A tyrosine on one of the target's helices is the landmark of this site, offering both an aromatic face and a hydroxyl among charged neighbours. The target is a HEPN domain-containing protein from Alphaproteobacteria, and the binder is a helical miniprotein of 67 residues. All complexes here are modelled, and the binding outcomes drawn from them are predictions, not measurements.

Target sequence: MKRPLRKLPLAKQRELDAAVEIIQEGFAKAISTRRADRLKNGRILKIILFGSYARGDWVHDPVGRYFSDFDLLVVVDHDDLTDFEFWEDVEKRLLAELSAGALRTPVSLIVHSLDDVNWKLEHGRGFFIDIARDGVVLQDTPGVAFSAPQPLPPSTALEEASDHFEDWQGATTRFLKLAKIATEEGMQDEEWRKNAAFNLHQTAETIYQGLLQVLTLYSPKSHNLIRLRNMTEPLEPRLRDVWPHETKFQKRCFELLRAAYVKARYSRHYRITDEELAFLTERIEVLRDVVRAACEARIEELRLLAE

Starting binder: MTWRERMEEAGFTAEQQEKFYDLARNAIENDSDDEFEFLAQMLSARFGDDFETMDEIFAEVLEELRR

A model of the two together, with the target as the first chain:
């Protein structure tokens, strides 16, 4: 293991080793039944720790129920091997270990082929440039190297970031409008309050993903708000204050928002009040305003560079 | 269309449909955020951002499990 991992508590190092083993074993099993030579001979070329555990600003708060994930980039040799069917059993096993308490740290994977990562490095995708610069290599293949990162020309970066920001503005406005309509209906109907919570989750998810798209030209598909917070808060520190956690009410509200993506529709035990919805709506409007300001600042920076 | 037919059209095998159903039962019994998120992840592997179809599938499966 590399030197930076010696700064993690031994328990965290053991968890990380166990996660890597699950990934290796699950992938090997997934390809063992394939008939095509390209799939049967597929390889994990690199496993790289990034995010808060690689930076050293991770959070482990059992009282607040806020845990930074181990963020792992898994680099495979072919795009075909990024299909979820190759990672389904890995994800299921990682979940089972977390539920059983053998892992105390959630694990988040992104899976990309070497060619895709190299393309992203060569085309100014800041998310991958940061991983290549700051990531901790947990598994490597001798003789397999990343391409040298190359920034986009400012005018190209401006065009791409501006397109993302335009999409972000439209999507955010629509989701928040739906959430407010559902909140009003929810004054008389609990099922509408649950629908409002779902739309607020979609709003928050959209806002976080848009920040990543505008600032780094990449966002992993994720409905996990903790993961999205961990990826975005280092890019815009004002985001750390959006979700207060000083009172039981504040902590409960964020937990209700986290759970709303699925449980608001499908759990008999999910309950949310008008007061909780009002708090969440107000916080999401703050989130939107902070992210809008950050995106506008980035676009103005790119405009000046492109001049 | 039934949830099984929707999943079959999207490319889920009969075995994968049954696995999804069994995992949904466990998620309900455990009331686990993480198990529900995994079910959503399974569906989004084929349905992408078609949230309406995924929600219809979830609703039908949950109704069937209540019987």
């Amino acid at each position: 293991m590399k030197r930076p991992l010696r700064k993690l508590p031994l328990a965290k190092q053991r968890e990380l080793d166990a996660a890597v083993e699950i990934i290796q074993e699950g992938f090997a099993k997934a390809i063992s039944t394939r008939r095509a030579d390209r799939l049967k001979n597929g390889r994990i070329l690199k496993i790289i720790l990034f995010g808060s555990y690689a930076r050293g600003d991770w959070v482990h708060d059992p009282v607040g129920r806020y845990f930074s994930d181990f963020d792992l980039l898994v680099v495979v040799d072919h795009d075909d091997l990024t299909d979820f069917e190759f990672w389904e059993d890995v994800e299921k096993r990682l979940l089972a270990e977390l539920s059983a308490g053998a892992l105390r740290t959630p694990v988040s994977l992104i899976v990309h082929s070497l060619d895709d990562v190299n393309w992203k490095l060569e085309h100014g995708r800041g998310f991958f440039i940061d991983i290549a610069r700051d990531g901790v290599v947990l598994q490597d293949t001798p003789g397999v190297a990343f391409s040298a990162p190359q920034p986009l020309p400012p005018s190209t970066a401006l065009e791409e970031a501006s397109d993302h920001f335009e999409d972000w503005q439209g999507a955010t406005t629509r989701f928040l409008k739906l959430a407010k309509i559902a909140t009003e209906e929810g004054m008389q109907d609990e099922e509408w309050r649950k629908n409002a919570a779902f739309n607020l989750h979609q709003t928050a998810e959209t806002i976080y993903q848009g920040l990543l798209q505008v600032l780094t030209l990449y966002s992993p598909k994720s409905h996990n708000l903790i993961r999205l917070r961990n990826m975005t808060e280092p890019l815009e520190p004002r985001l750390r204050d959006v979700w207060p956690h000083e009172t039981k009410f504040q902590k409960r509200c964020f937990e209700l928002l986290r759970a709303a993506y699925v449980k608001a529709r499908y759990s008999r035990h999910y309950r949310i009040t008008d007061e909780e919805l009002a708090f969440l709506t107000e916080r999401i409007e703050v989130l939107r305003d902070v992210v809008r300001a950050a995106c506008e600042a980035r676009i103005e920076e790119l405009r000046l560079l492109a001049e | 269309m039934t949830w099984r037919e929707r999943m079959e059209e999207a490319g889920f095998t009969a075995e994968q449909q049954e696995k999804f159903y069994d995992l949904a039962r466990n998620a309900i019994e455990n009331d686990s955020d993480d198990e529900f998120e995994f079910l959503a992840q399974m569906l989004s592997a084929r349905f992408g951002d078609d949230f309406e179809t995924m929600d219809e599938i979830f609703a039908e499966v949950l109704e069937e499990l209540r019987r």

Below, residues numbered up to 67 are the binder's and higher ones are the target's. The tyrosine, Y266, initially meets F36, D55, F58 and L62. Nearby, D31 and D33 pair with K263, while F38 lies against a second patch formed by F84, E91, K92 and L95. Each design is compared with its parent, the best design so far.

The first design substitutes D to S at position 31, D to N at position 33 and F to H at position 38. The change is predicted to hurt binding, and no reliable placement emerges. It removes both acidic partners of K263 and makes the ring against L95 more polar; any of these could be responsible.

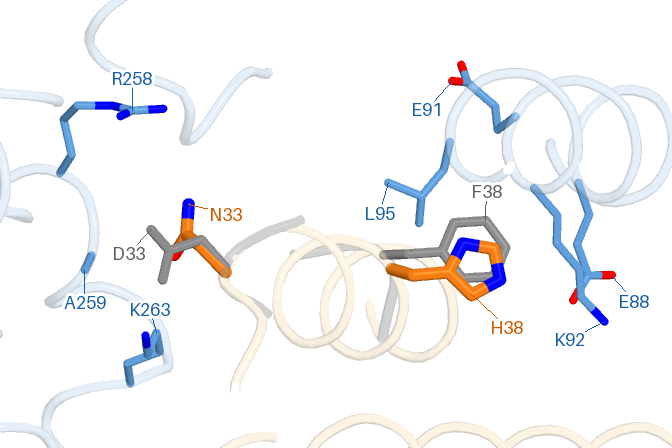
F to H at position 38 and D to N at position 33, laid onto the parent's pose near target L95 and K263, with old side chains gray, new ones orange and target residues blue. In every panel, a dashed line is a polar contact in that particular model; only those that persist from model to model count as bonds in the text.

Should D to S at position 31 be combined with D to E at position 55, predicted recognition of the target deteriorates. The binding geometry is again uncertain. Serine cannot keep the salt bridge to K263, and the longer glutamate may fit poorly where D55 engages R265 and Y266.

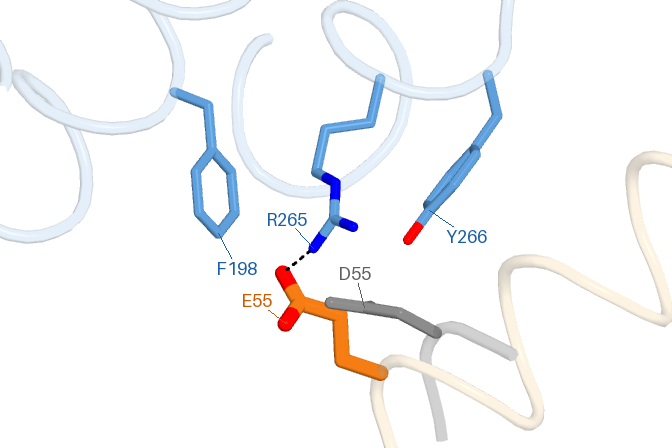
D to E at position 55, beside target R265 and Y266.

The predicted effect of D to E at position 33 alone is positive. The acid trades its salt bridge to K263 for one to R258 and lies against A259 and K263, presumably helped by its extra reach. Elsewhere K19 pairs with E88, while D55 loses its hydrogen bond to Y266. This design becomes the parent.

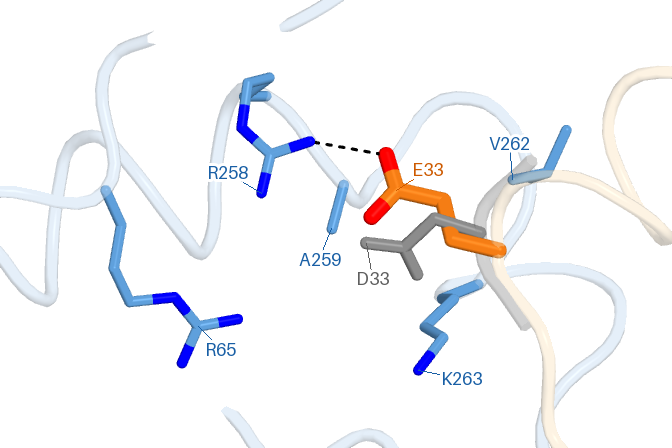
D to E at position 33, with target R258, A259 and K263.

Swap in I to K at position 28, D to N at position 31 and L to K at position 62, and the modelled binder ends up much weaker. It finds no dependable pose. I28 only grazes R268 and L62 has no steady contact in this parent, so little packing is at stake. The likelier costs are the lost acid at K263 and added positive charge near a basic surface.

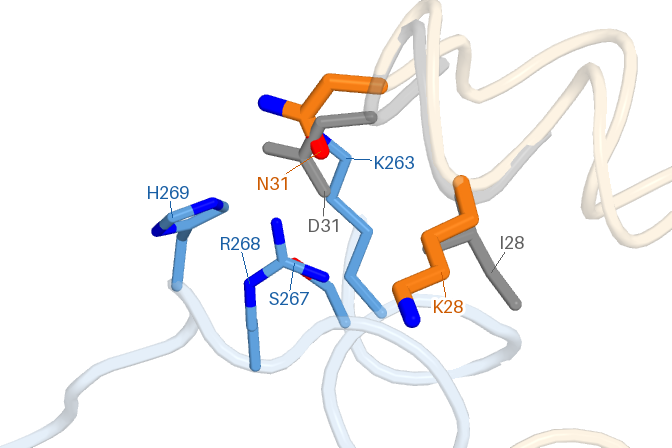
D to N at position 31 and I to K at position 28, overlaid on the parent's pose by target K263, S267 and R268.

Changing D to Q at position 34 and F to Y at positions 36 and 38 is about neutral for predicted binding. Q34 still touches L95, Y36 keeps V262, Y266 and S267, and Y38 retains its packing while adding a hydrogen bond to the backbone of E88. Both ring sites seem to tolerate a hydroxyl, but the parent stays.

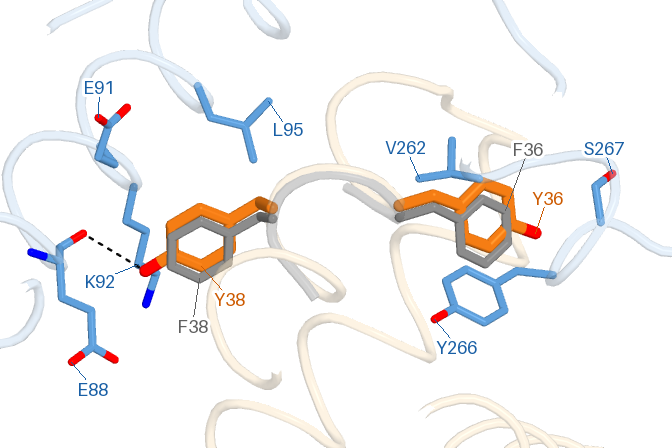
F to Y at positions 38 and 36, with target E88, L95, V262 and Y266.

With E to D at position 33, E to K at position 37 and L to E at position 62, recognition is expected to improve. D33 gives up the R258 salt bridge and touches only K263, K37 rests on V262, which the glutamate hardly reached, and E62 has no steady partner. These contacts do not clearly explain the gain, though the R258 pairing at position 33 appears dispensable. All three substitutions carry forward.

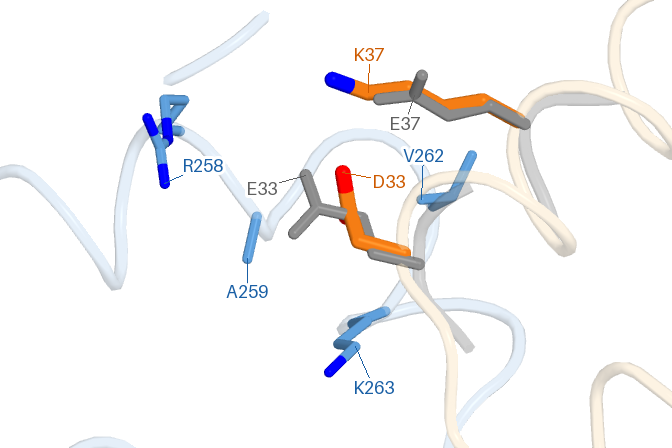
E to D at position 33 and E to K at position 37, near target R258, V262 and K263.

For F to L at position 38, Q to E at position 41 and D to N at position 49, the computed effect on binding is negative. The smaller leucine no longer reaches E88 or L95. E41 stays on F84 but brings its charge close to E91, and N49 loses the salt bridge to K221. Each is a plausible cost.

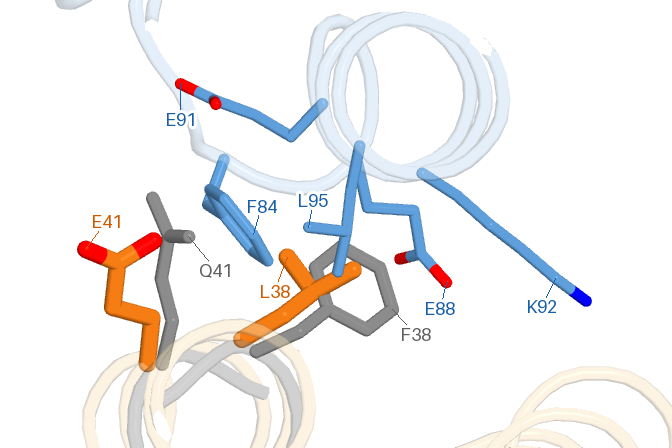
F to L at position 38 and Q to E at position 41, against target F84, E91 and L95.

Put in E to M at position 35 and the result is a far weaker binder by prediction. Methionine settles against L95, which the glutamate only brushed, and F36 gains K263, while the bridge from D49 to K221 disappears. The contacts do not account for so large a drop, and extra hydrophobic contact is evidently no guarantee of improvement.

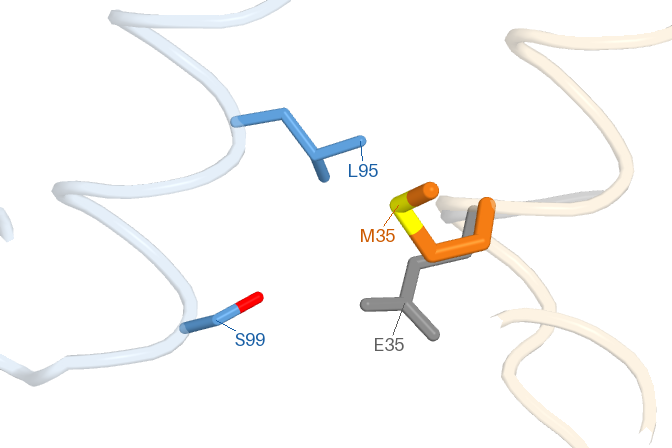
E to M at position 35, beside target L95 and S99.

The Q to E change at position 41, made alone, hurts predicted binding. The side chain keeps F84 but again sits near E91, and D33 slips off K263. Glutamine and glutamate are almost the same shape, so repulsion between the two acids is the natural inference.

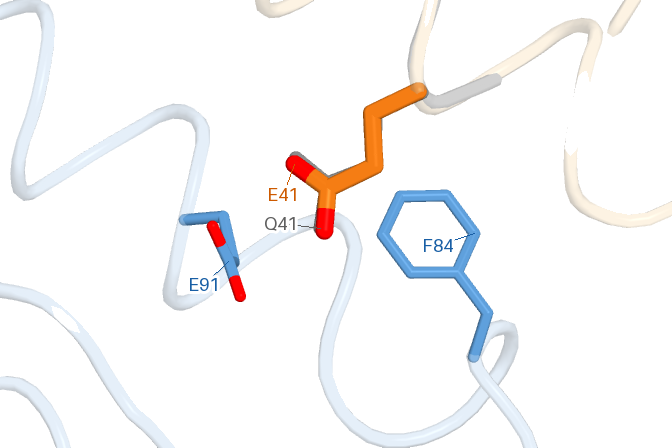
Q to E at position 41, with target F84 and E91.

If A to I at position 40, M to Y at position 42 and F to W at position 58 are made, modelled recognition deteriorates sharply. No convincing complex forms. In the parent, A40 just reaches Y261, V262, R265 and Y266, M42 skims F84 and E88, and F58 lies on Y266. All three replacements are bulkier, which suggests crowding: a light contact need not mean spare room.

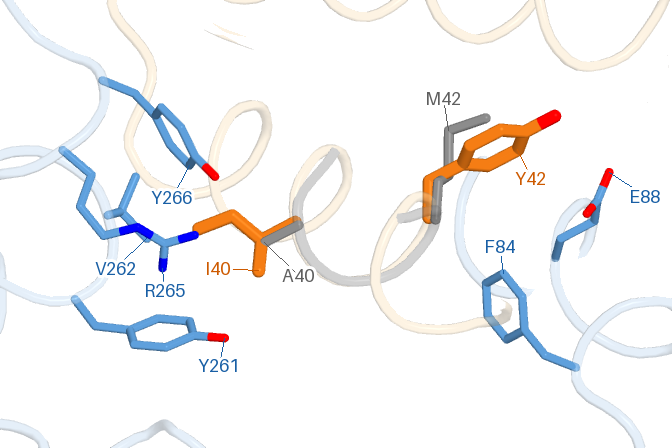
A to I at position 40 and M to Y at position 42, near target Y261, Y266, F84 and E88.

The effect of E to Q at position 35, F to H at position 36 and R to Y at position 66 is predicted to be strongly negative. The binder's position is left unresolved. Histidine offers less hydrophobic surface where F36 meets V262 and Y266, and this may outweigh any relief from taking R66 away from the like-charged R268. The lost acid at position 35 could also contribute.

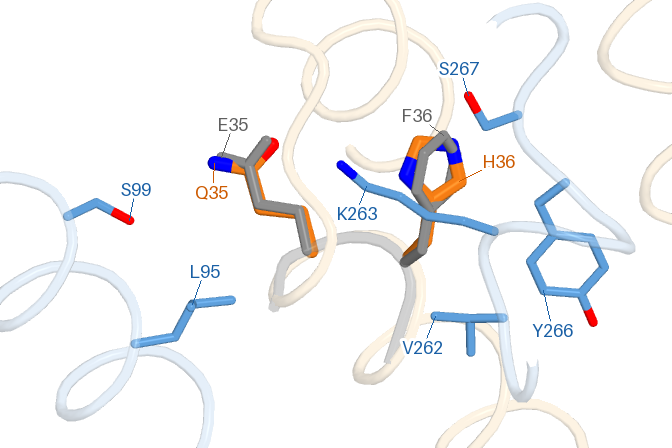
F to H at position 36 and E to Q at position 35, placed on the parent's pose by target V262, Y266 and L95.

Bring in D to A at position 33 and K to L at position 37, and the binder is predicted to end up stronger. The pose shifts. A33 rests on R258 instead of K263, and position 37 moves from V262 to H223, N224 and Y261, where a branched hydrocarbon plausibly suits the rings. D34 gains a hydrogen bond to N224 and a salt bridge to R258, and E35 bonds to S99. D31 keeps its salt bridge but loses its hydrogen bonds to K263 and S267 and its contact with H269. The pair shares the credit and defines the new parent.

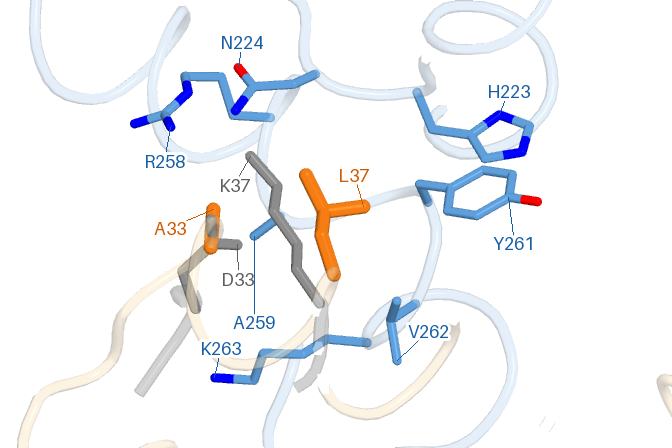
K to L at position 37 and D to A at position 33, with target H223, N224, R258 and Y261.

Changing F to Q at position 36, Q to W at position 41 and R to H at position 66 greatly hurts computed binding. The model offers no trustworthy arrangement. The design removes the ring that meets V262, K263 and Y266, adds bulk beside F84 and replaces the arginine now bonded to H269, and these effects cannot be separated.

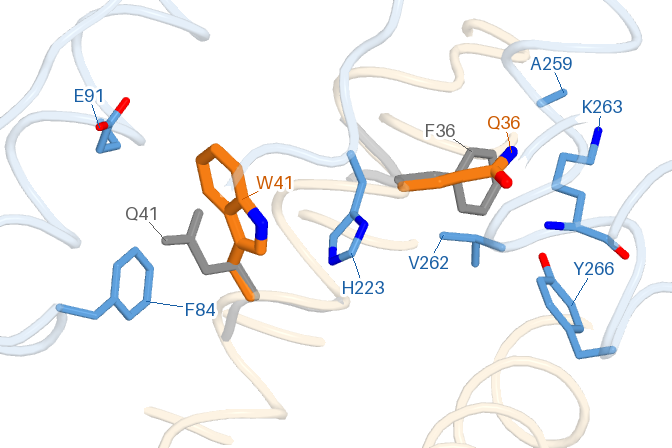
Q to W at position 41 and F to Q at position 36, superimposed on the parent's pose near target F84, V262 and Y266.

Should Q to F at position 41 be made alone, recognition is expected to deteriorate severely. The new ring meets H223 rather than F84. A33 and D34 let go of R258 and D34 loses N224, while D31 recovers its older contacts. The bulkier side chain appears to disturb the parent's seating.

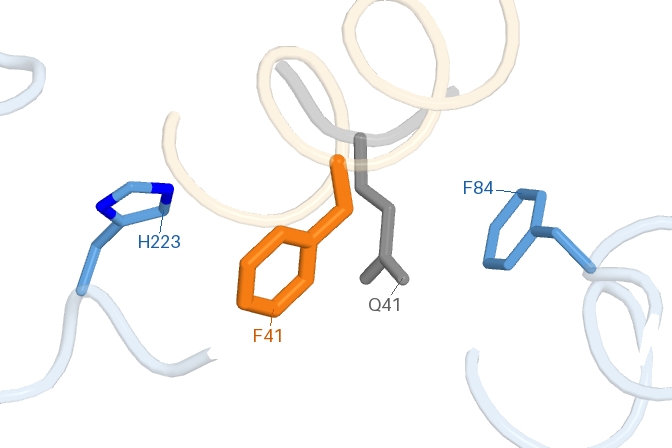
Q to F at position 41, with target F84 and H223.

The modelled effect of L to D at position 37, F to L at position 38 and M to V at position 42 is heavily negative. The pose moves, and D37 scarcely reaches Y261 and V262. L38 keeps only F84 and K92, although V42 preserves the methionine's partners. D31 again regains its older contacts as D34 loses N224. Thinner packing at positions 37 and 38 is the probable cause.

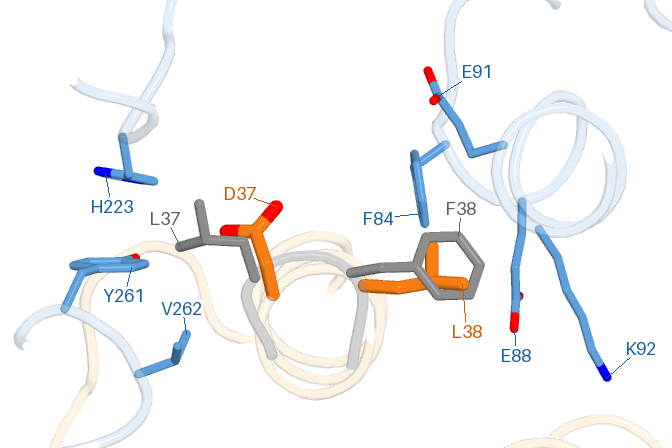
F to L at position 38 and L to D at position 37, with target F84, K92, H223 and Y261.

Swap in D to W at position 31 and L to D at position 37, and the binder comes out far weaker in prediction. Its docking is uncertain. Tryptophan cannot pair with the charge of K263, and a short acid is presumably a poor replacement for leucine against H223 and Y261.

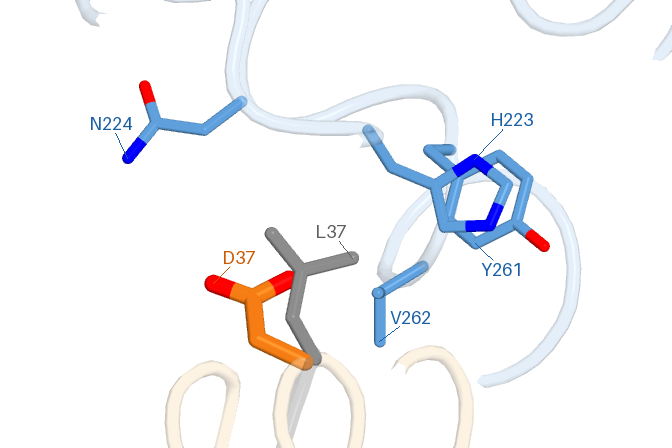
L to D at position 37, near target H223, N224 and Y261.

The change of K to R at position 19, A to T at position 33 and A to L at position 45 hurts predicted binding badly. T33 adds a hydrogen bond to E255 and contact with A259, and L45 gains a firmer hold on F84. However, R19 puts like charge near K92, D34 loses N224, F58 leaves V262 and E62 no longer bonds to Y266. The local gains seem to come at the expense of the wider fit.

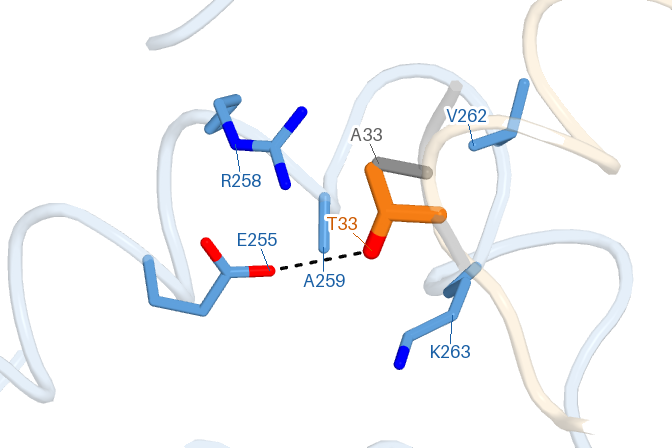
A to T at position 33, with target E255, R258 and A259.

The best design overall differs from the start by D to A at position 33, E to L at position 37 and L to E at position 62. It is predicted to bind far better, with a confidently modelled interface.

Its sequence: MTWRERMEEAGFTAEQQEKFYDLARNAIENDSADEFLFLAQMLSARFGDDFETMDEIFAEVEEELRR

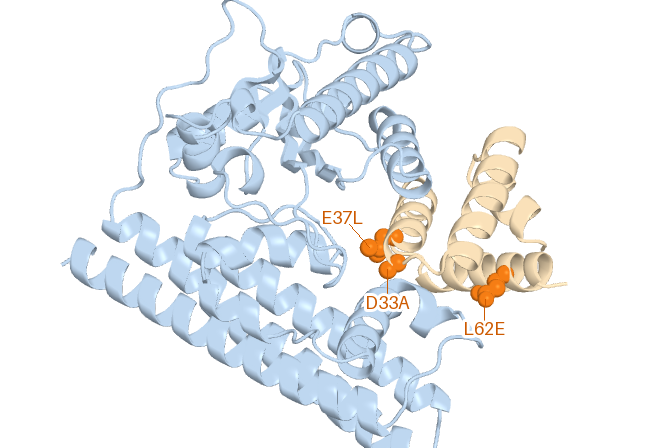
The final complex, with the target pale blue, the binder pale orange and side chains that differ from the start as orange spheres.

The predictions favor a binder that spans both patches with aromatic rings: position 36 against V262 and Y266, supported by F58, and position 38 against F84, K92 and L95. Tyrosine appears tolerated at 36 and 38, whereas every design with a smaller residue at either fares worse, always alongside other substitutions. Between the patches, the favored pairing is leucine at 37, against H223 and Y261, with alanine at 33.

Acids suit the polar rim, with D31 at K263, D34 at R258 and N224, D55 at R265, and E62 at Y266 and S267, though none is tested alone. Single substitutions favor keeping glutamate over methionine at 35, and glutamine over either an acid or phenylalanine at 41. The predictions argue against like charge near E91, and more tentatively against losing the acid at 31, shortening 37 to aspartate, or adding bulk simply because a residue makes only light contact.